# Reading a minibinder interface on Peptidase M23

The target is Peptidase M23 from Streptosporangiaceae, possibly a single domain of the protein. Its site consists of strands and neighbouring loops, where hydrophobic side chains lie among charged ones.

Target sequence: MSGASPWGPGSPAADPGPGADAVRGTAPAPDWRWPLAGHPNVIRRFDPPARPWLSGHRGVDLAARAGQEVRAAGAGLVLIADRVVDRGVVSIRHRDGLRTTYLPVRPLVRQGQRVAAGQVIGVIEAAGGWAGHCPEVCLHWGLIHRDRYLDPLLLLGMGQVRLLPNRPTRGPGH

Starting binder, 82 residues: MNEFRRDLEVIQEILEEMGLAGETETDKLKIKFPSYKNKKGVYESEPTTVKRKKGESLKEFNKRVSKTVKKRRKEIKKKEKQ

A model of the two together, with the target as the first chain:
Amino acid sequence: MSGASPWGPGSPAADPGPGADAVRGTAPAPDWRWPLAGHPNVIRRFDPPARPWLSGHRGVDLAARAGQEVRAAGAGLVLIADRVVDRGVVSIRHRDGLRTTYLPVRPLVRQGQRVAAGQVIGVIEAAGGWAGHCPEVCLHWGLIHRDRYLDPLLLLGMGQVRLLPNRPTRGPGH
Amino acid sequence: MNEFRRDLEVIQEILEEMGLAGETETDKLKIKFPSYKNKKGVYESEPTTVKRKKGESLKEFNKRVSKTVKKRRKEIKKKEKQ
């Protein structure tokens, strides 16, 4: 008897009953995607400041490469696509009072443009003194609901399992 | 829906994600810069206010905010060396 799985590591997982497979096969397409291709490495996690003027991290940082395509995490309307202070920024309004922010990004979209989930919205900027934010080239990805910063990994089900459509009410650490 | 107020909030949120605190009022964006240090100690920076001009587009407002932030950062860097 072979000690190895006949398939890759995930396939012989307890063969679920027919109903479980059918449910997974009929699930709607995801509303939200990573803003970078593949499985980006999270190099700095969400860590909001206790007070607005204190230091903290109002989004996540994803390892990236200069010129790498950045994609809208969800469908929406581009609110800004321009340089702000010293770097390119895209901000997108989504449904349910959600907004996402992407920097440093040279925009390939314009203010007022509608975008689909996964649509290219720009490319990572490598130049311009992103020094000190990340030890390497990175994308800062932010999520806002009304006036509150949220962990953007919640969009992907990687934080708490109670997701943004239920308007998360928990504080940090839950 | 007030486009004017929305424009202020969008800029405020971007500045906060860049590490600058901000507050919006009816027609103003108030920007608080981090404390700075020099040989004499730690000091608070005076807030900087940018008032949106009537009829000003988001692009025009962003340009003025960006110039103001750059100028203030240069001033703070000079004080850090004192």

The binder meets the site mainly through two helices. Every structure and binding effect here is computed, and none is measured. Each variant makes one replacement in the baseline, the best design so far.

## Lys32→Gln

Problem: Is the Lys32→Gln variant a stronger binder than the baseline?

Solution: No, it is predicted to be about equivalent. Loop residue Lys32 only grazes target Trp53, and glutamine finds no lasting partner. Binder Ala21 also leaves Trp53, so these contacts seem to matter little. The baseline stays.

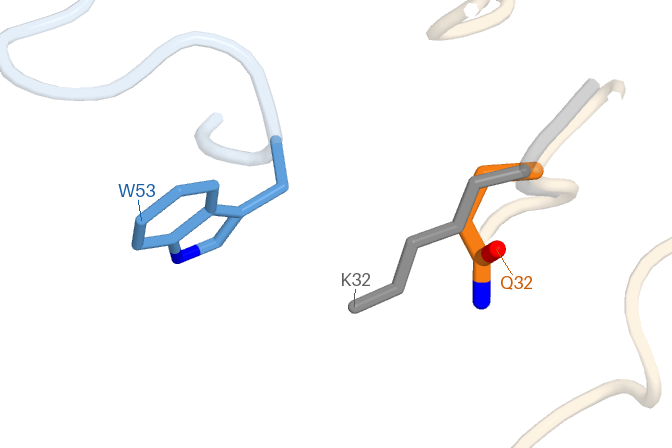
Lys32→Gln near target Trp53, with the old side chain gray, the new one orange and target residues blue. Each close-up shows one of several predicted models, with close polar atoms joined by dashes; the description keeps to bonds found in a majority of the models.

## Leu15→Glu

Problem: Relative to the baseline, is the Leu15→Glu variant a tighter or a looser binder?

Solution: Far looser, by prediction. Leu15, in helix 1, brushes target Val84 and Val85, while the variant has no reliable placement. A charge probably suits neither these greasy neighbours nor the binder's own packing. Leucine stays.

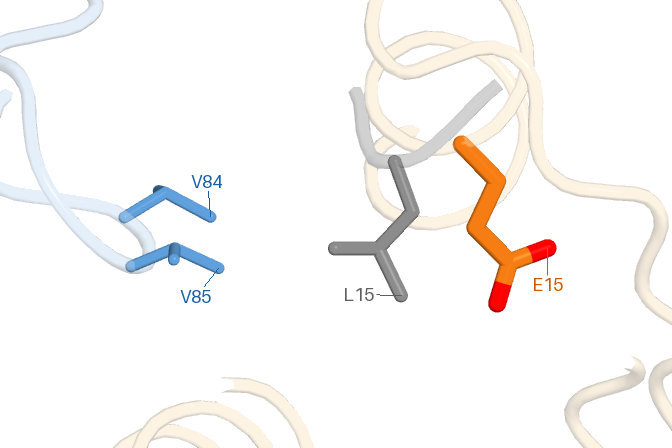
Leu15→Glu laid onto the earlier pose, with target Val84 and Val85.

## Glu16→Pro

Problem: Does the Glu16→Pro variant gain or lose affinity?

Solution: Neither; predicted affinity is about unchanged. Glu16, in helix 1, touches and hydrogen-bonds with target Arg58 and Tyr149. Proline only leans on Arg58, and as the binder shifts, its Glu17 leaves target Thr101 and Tyr149. New contacts, binder Glu17 with target His140 and binder Ser66 with target Val85, may compensate. Glutamate stays.

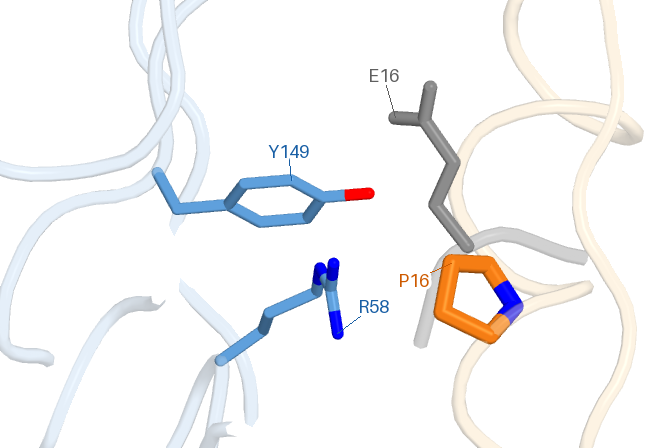
Glu16→Pro with target Arg58 and Tyr149.

## Ile14→Leu

Problem: Is the Ile14→Leu variant worth synthesizing for tighter binding?

Solution: No, it is predicted to bind worse. From helix 1, Ile14 nestles against target Ile80, Val84 and Val89. Leucine branches differently and misses Ile80, which plausibly explains the cost. Isoleucine stays.

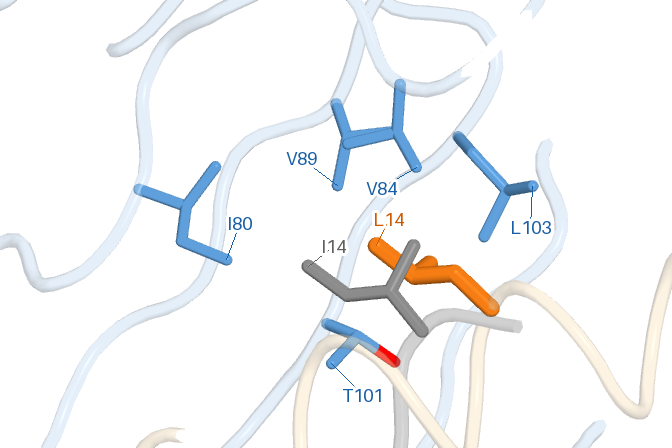
Ile14→Leu with target Ile80, Val84, Val89, Thr101 and Leu103.

## Lys70→Leu

Problem: Does Lys70→Leu favour or disfavour binding?

Solution: It favours binding in the prediction. Lys70, in helix 2, rests on target Val85 and hydrogen-bonds to its backbone. Leucine keeps only the nonpolar contact, and binder Glu17 settles against target His140. A hydrophobic partner may suit valine better than a charged one. This variant becomes the baseline.

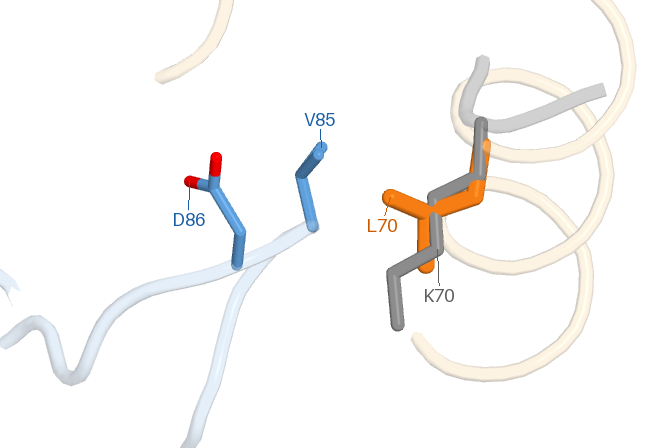
Lys70→Leu with target Val85 and Asp86.

## Glu23→Gly

Problem: Is the Glu23→Gly variant a stronger binder than the baseline?

Solution: No, it is predicted to be much weaker. Glu23, in a binder strand, forms a salt bridge with target Arg170; glycine merely skims target Trp53, Leu54 and Ser55. The binder moves, and despite new contacts elsewhere, helix 2 loses its hydrogen bonds to the backbone of target Arg83 and Val85. Glycine's flexibility may unsettle the strand. The baseline stays.

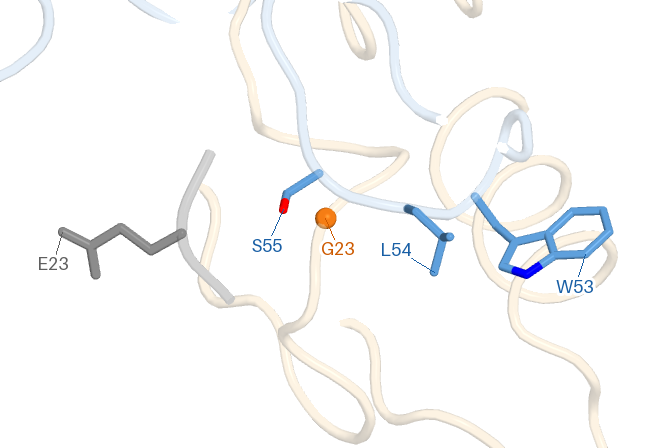
Glu23→Gly with target Trp53, Leu54 and Ser55, the old binder laid onto the new pose.

## Glu13→Leu

Problem: Is the Glu13→Leu variant a tighter or a looser binder?

Solution: Looser, as modelled. Glu13, in helix 1, pairs with target Arg99, touches Ile144 and makes a backbone hydrogen bond with Tyr149. Leucine instead lies against target Arg58, Thr101 and Tyr149. The binder shifts, pulling its Ile14 off target Ile80 and its Glu17 off target Thr101, a likely source of the loss. Glutamate stays.

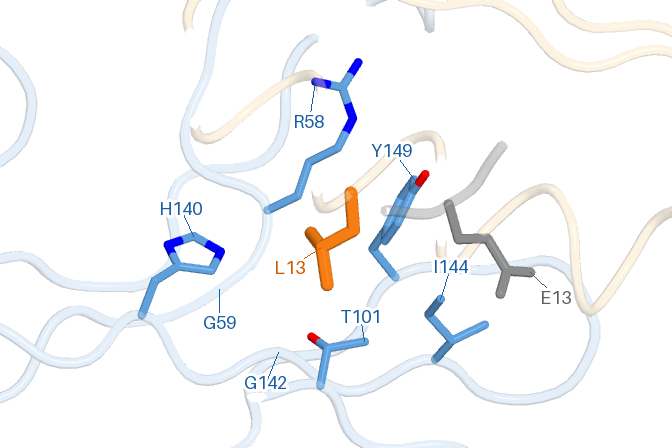
Glu13→Leu with target residues including Arg58, Thr101, Ile144 and Tyr149.

## Arg73→Pro

Problem: Does the Arg73→Pro variant gain or lose affinity?

Solution: It loses predicted affinity. Arg73, in helix 2, forms a salt bridge with target Asp86, although the like-charged target Arg87 is close. Proline holds no target contact and may also distort the helix. Arginine stays.

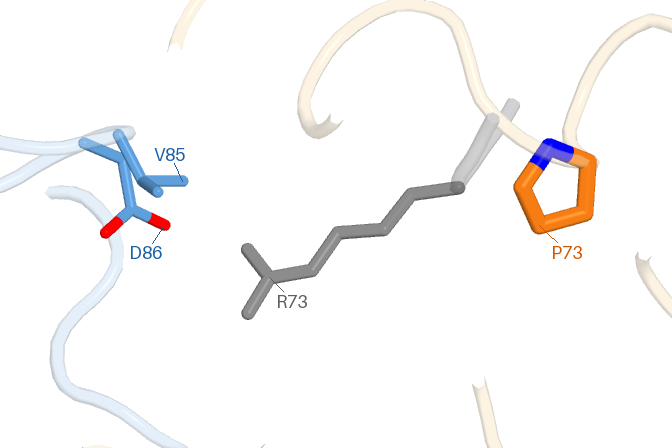
Arg73→Pro with target Val85 and Asp86.

## Val69→Ala

Problem: Is the Val69→Ala variant worth synthesizing for tighter binding?

Solution: Probably not; computed binding looks unchanged. Both side chains reach target Val85 from helix 2, so a methyl group appears sufficient. The baseline keeps valine.

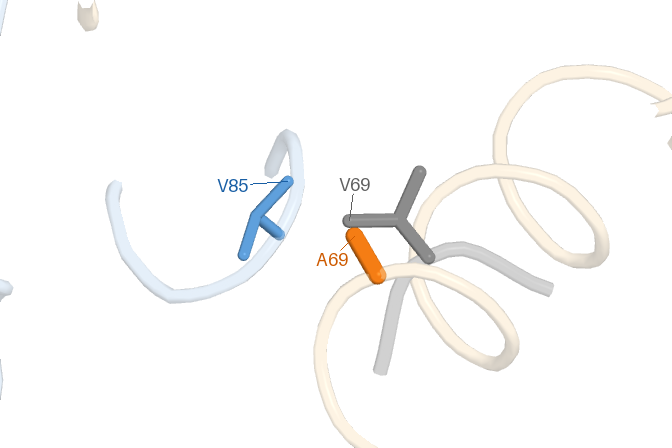
Val69→Ala with target Val85.

## Glu13→Val

Problem: Does Glu13→Val favour or disfavour binding?

Solution: It is predicted to do neither. Valine gives up the links to target Arg99 and Tyr149 but keeps touching Ile144, while binder Met18 gains target Leu103. The salt bridge therefore seems dispensable, and leucine's cost more likely comes from displacing the helix. Glutamate stays.

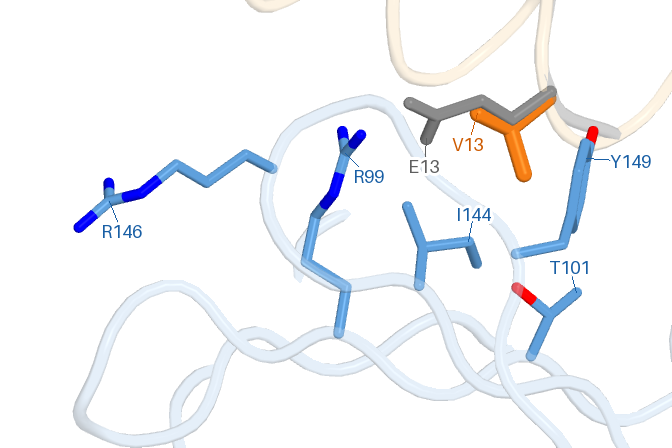
Glu13→Val with target residues including Arg99, Ile144 and Tyr149.

## Leu58→Asn

Problem: Is the Leu58→Asn variant a stronger binder than the baseline?

Solution: No, far weaker by prediction. Leu58, in helix 2, has only glancing contact with target Leu79 and Gln111, and asparagine has none that persists. So small a change hardly explains the drop; leucine may support the binder's own fold. It stays.

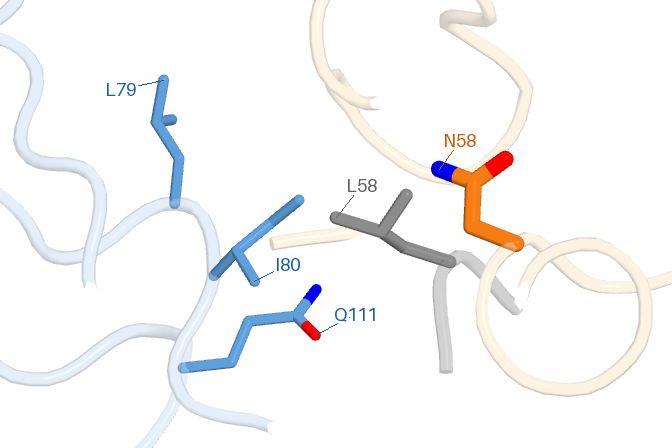
Leu58→Asn with target Leu79, Ile80 and Gln111.

## Ile14→Leu alongside Leu70

Problem: On the present baseline, is the Ile14→Leu variant a tighter or a looser binder?

Solution: Neither; modelled affinity roughly matches the baseline. This time leucine keeps target Ile80 and Val89, trading Val84 for Thr101. Binder Met18 gains target Leu103, while binder Glu13 loses its bond with target Tyr149. Holding Ile80 may be what separates the two leucine results. Isoleucine stays.

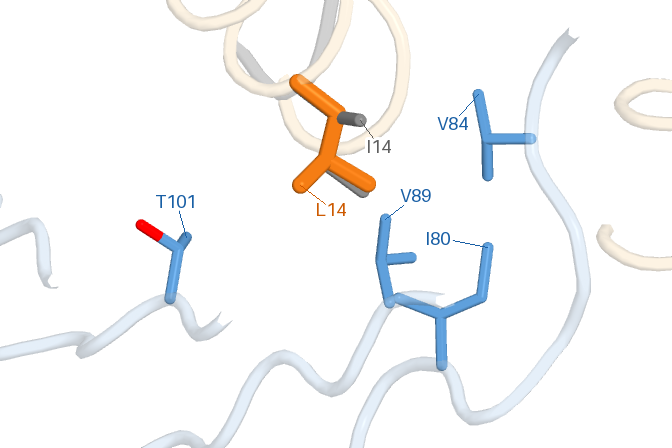
Ile14→Leu with target Ile80, Val84, Val89 and Thr101.

## Glu9→Tyr

Problem: Does the Glu9→Tyr variant gain or lose affinity?

Solution: It gains predicted affinity. Neither side chain at this helix 1 position holds a lasting contact with the target, so the contacts leave the gain unexplained. This variant becomes the baseline.

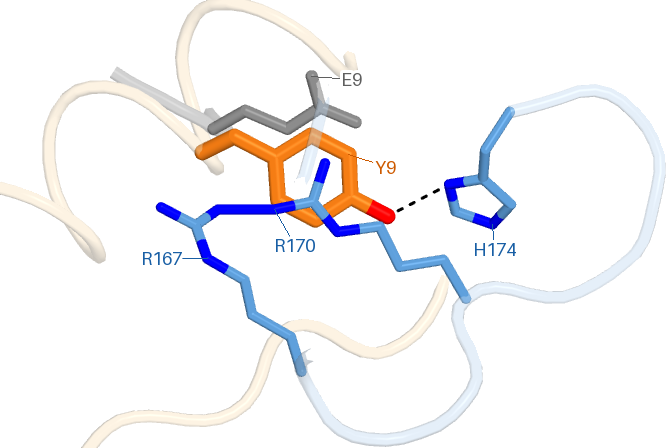
Glu9→Tyr with target Arg167, Arg170 and His174.

## Glu17→His

Problem: Is the Glu17→His variant worth synthesizing for tighter binding?

Solution: No, it is expected to bind far worse. Glu17, in helix 1, hydrogen-bonds to target Thr101 and His140 and rests on Tyr149. Histidine bonds to target Arg87 instead and lies among Leu103, Pro104, Trp130, His133 and His140. The binder is displaced: its Glu13 leaves target Arg99 and Ile144, and its Ile14 leaves target Ile80. The carboxylate probably anchors the helix as the ring cannot. Glutamate stays.

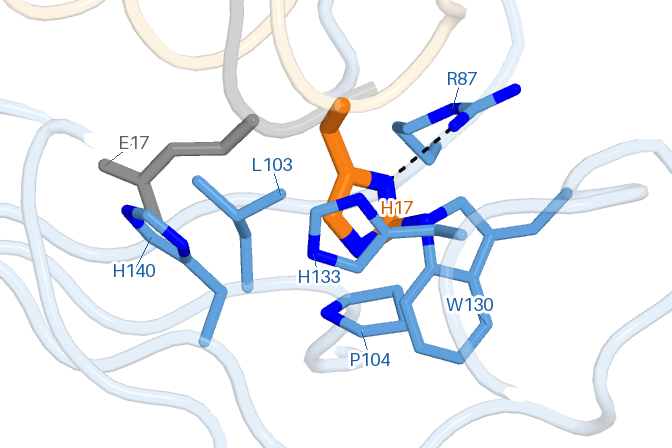
Glu17→His with target residues including Arg87, Trp130 and His140, the old binder laid onto the new pose.

## Lys63→Arg

Problem: Does Lys63→Arg favour or disfavour binding?

Solution: Neither, according to the prediction. Lys63, in helix 2, has no regular target partner, whereas arginine forms a salt bridge with target Asp82. The pairing may barely repay the cost of displacing water. Lysine stays.

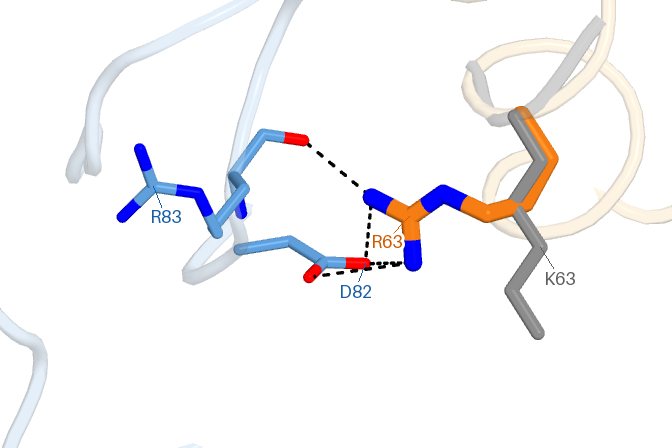
Lys63→Arg with target Asp82 and Arg83.

## Glu23→Arg

Problem: Is the Glu23→Arg variant a stronger binder than the baseline?

Solution: Yes, it is predicted to be stronger. In this baseline Glu23 has no stable target contact, and arginine just brushes target Pro52, Trp53 and Tyr149. The binder repositions, bringing its Phe4, Arg6 and Asp7 against target Arg93, Arg146 and Leu79, respectively. Arg6 also escapes the like charge of Arg93, though binder Lys59 loses target Asp82.

The gain may come from this new seating. It also suggests that glycine's cost has more to do with flexibility than with losing the acid. This variant becomes the baseline.

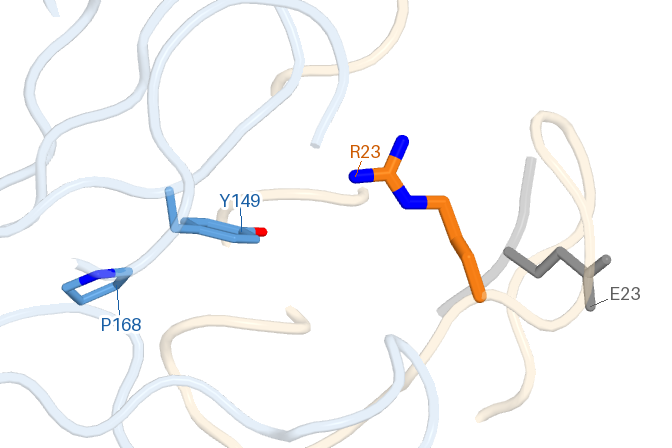
Glu23→Arg with target Tyr149 and Pro168.

## Ile11→Leu

Problem: Is the Ile11→Leu variant a tighter or a looser binder?

Solution: Looser, in the model. Ile11, in helix 1, sits against target Ile80; leucine turns to Val84. Binder Val10 picks up target Leu79, but giving up an Ile80 contact again appears costly. Isoleucine stays.

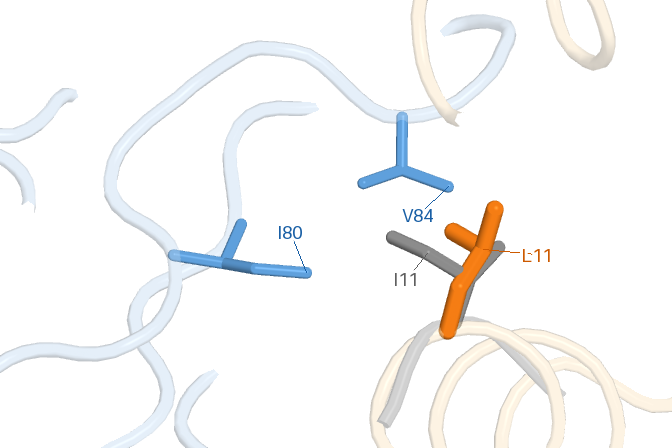
Ile11→Leu with target Ile80 and Val84.

## Ser66→Ile

Problem: Does the Ser66→Ile variant gain or lose affinity?

Solution: It is predicted to lose a great deal. Ser66, in helix 2, tucks against target Val85 and hydrogen-bonds to its backbone. With isoleucine, no dependable binding arrangement emerges, perhaps because the side chain is too bulky and lacks the hydroxyl. Serine stays.

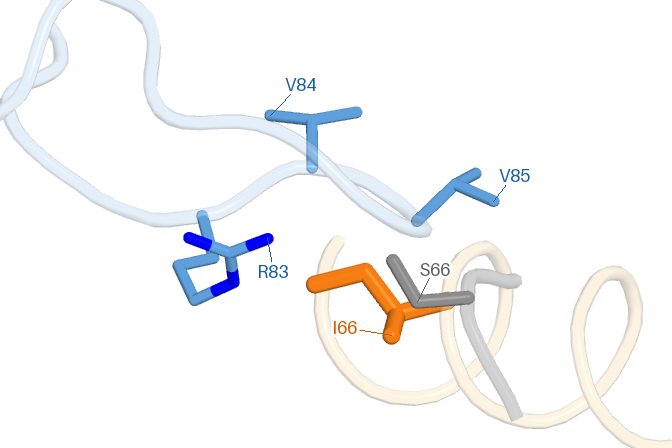
Ser66→Ile laid onto the earlier pose, with target Arg83, Val84 and Val85.

## What this target wants

The best design carries Glu9→Tyr, Glu23→Arg and Lys70→Leu. It is predicted to bind far better than the start, with a confidently modelled interface.

Final binder: MNEFRRDLYVIQEILEEMGLAGRTETDKLKIKFPSYKNKKGVYESEPTTVKRKKGESLKEFNKRVSKTVLKRRKEIKKKEKQ

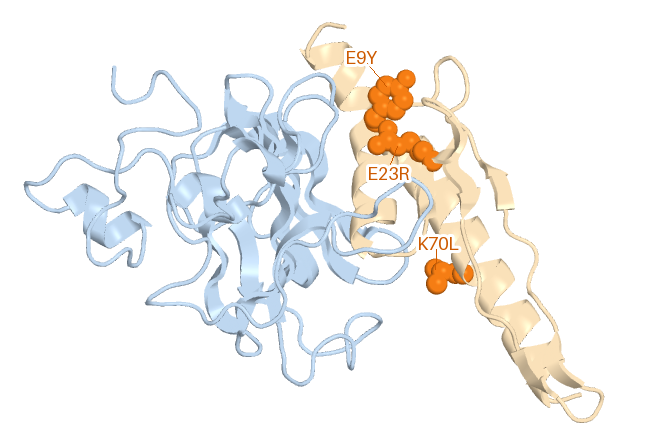
The final complex, target pale blue and binder pale orange, with side chains that differ from the start as orange spheres.

The predictions favour a first helix that covers the target's Ile80, Val84 and Val89 with hydrophobic side chains, particularly Ile11, Ile14 and Leu15. Binder Glu17 supplies hydrogen bonds to target Thr101 and His140, while positions 13 and 16 tolerate some change.

On helix 2, they favour surrounding target Val85 with a small hydrogen-bonding Ser66, valine or alanine at 69, and Leu70, with Arg73 facing target Asp86. Binder Tyr9, Arg23 and Leu58 are also preferred, despite little direct contact.

They disfavour a charge at binder position 15, asparagine at 58, glycine at 23, proline at 73, isoleucine at 66, and replacements such as Leu13 or His17 that pull helix 1 away from target Ile80.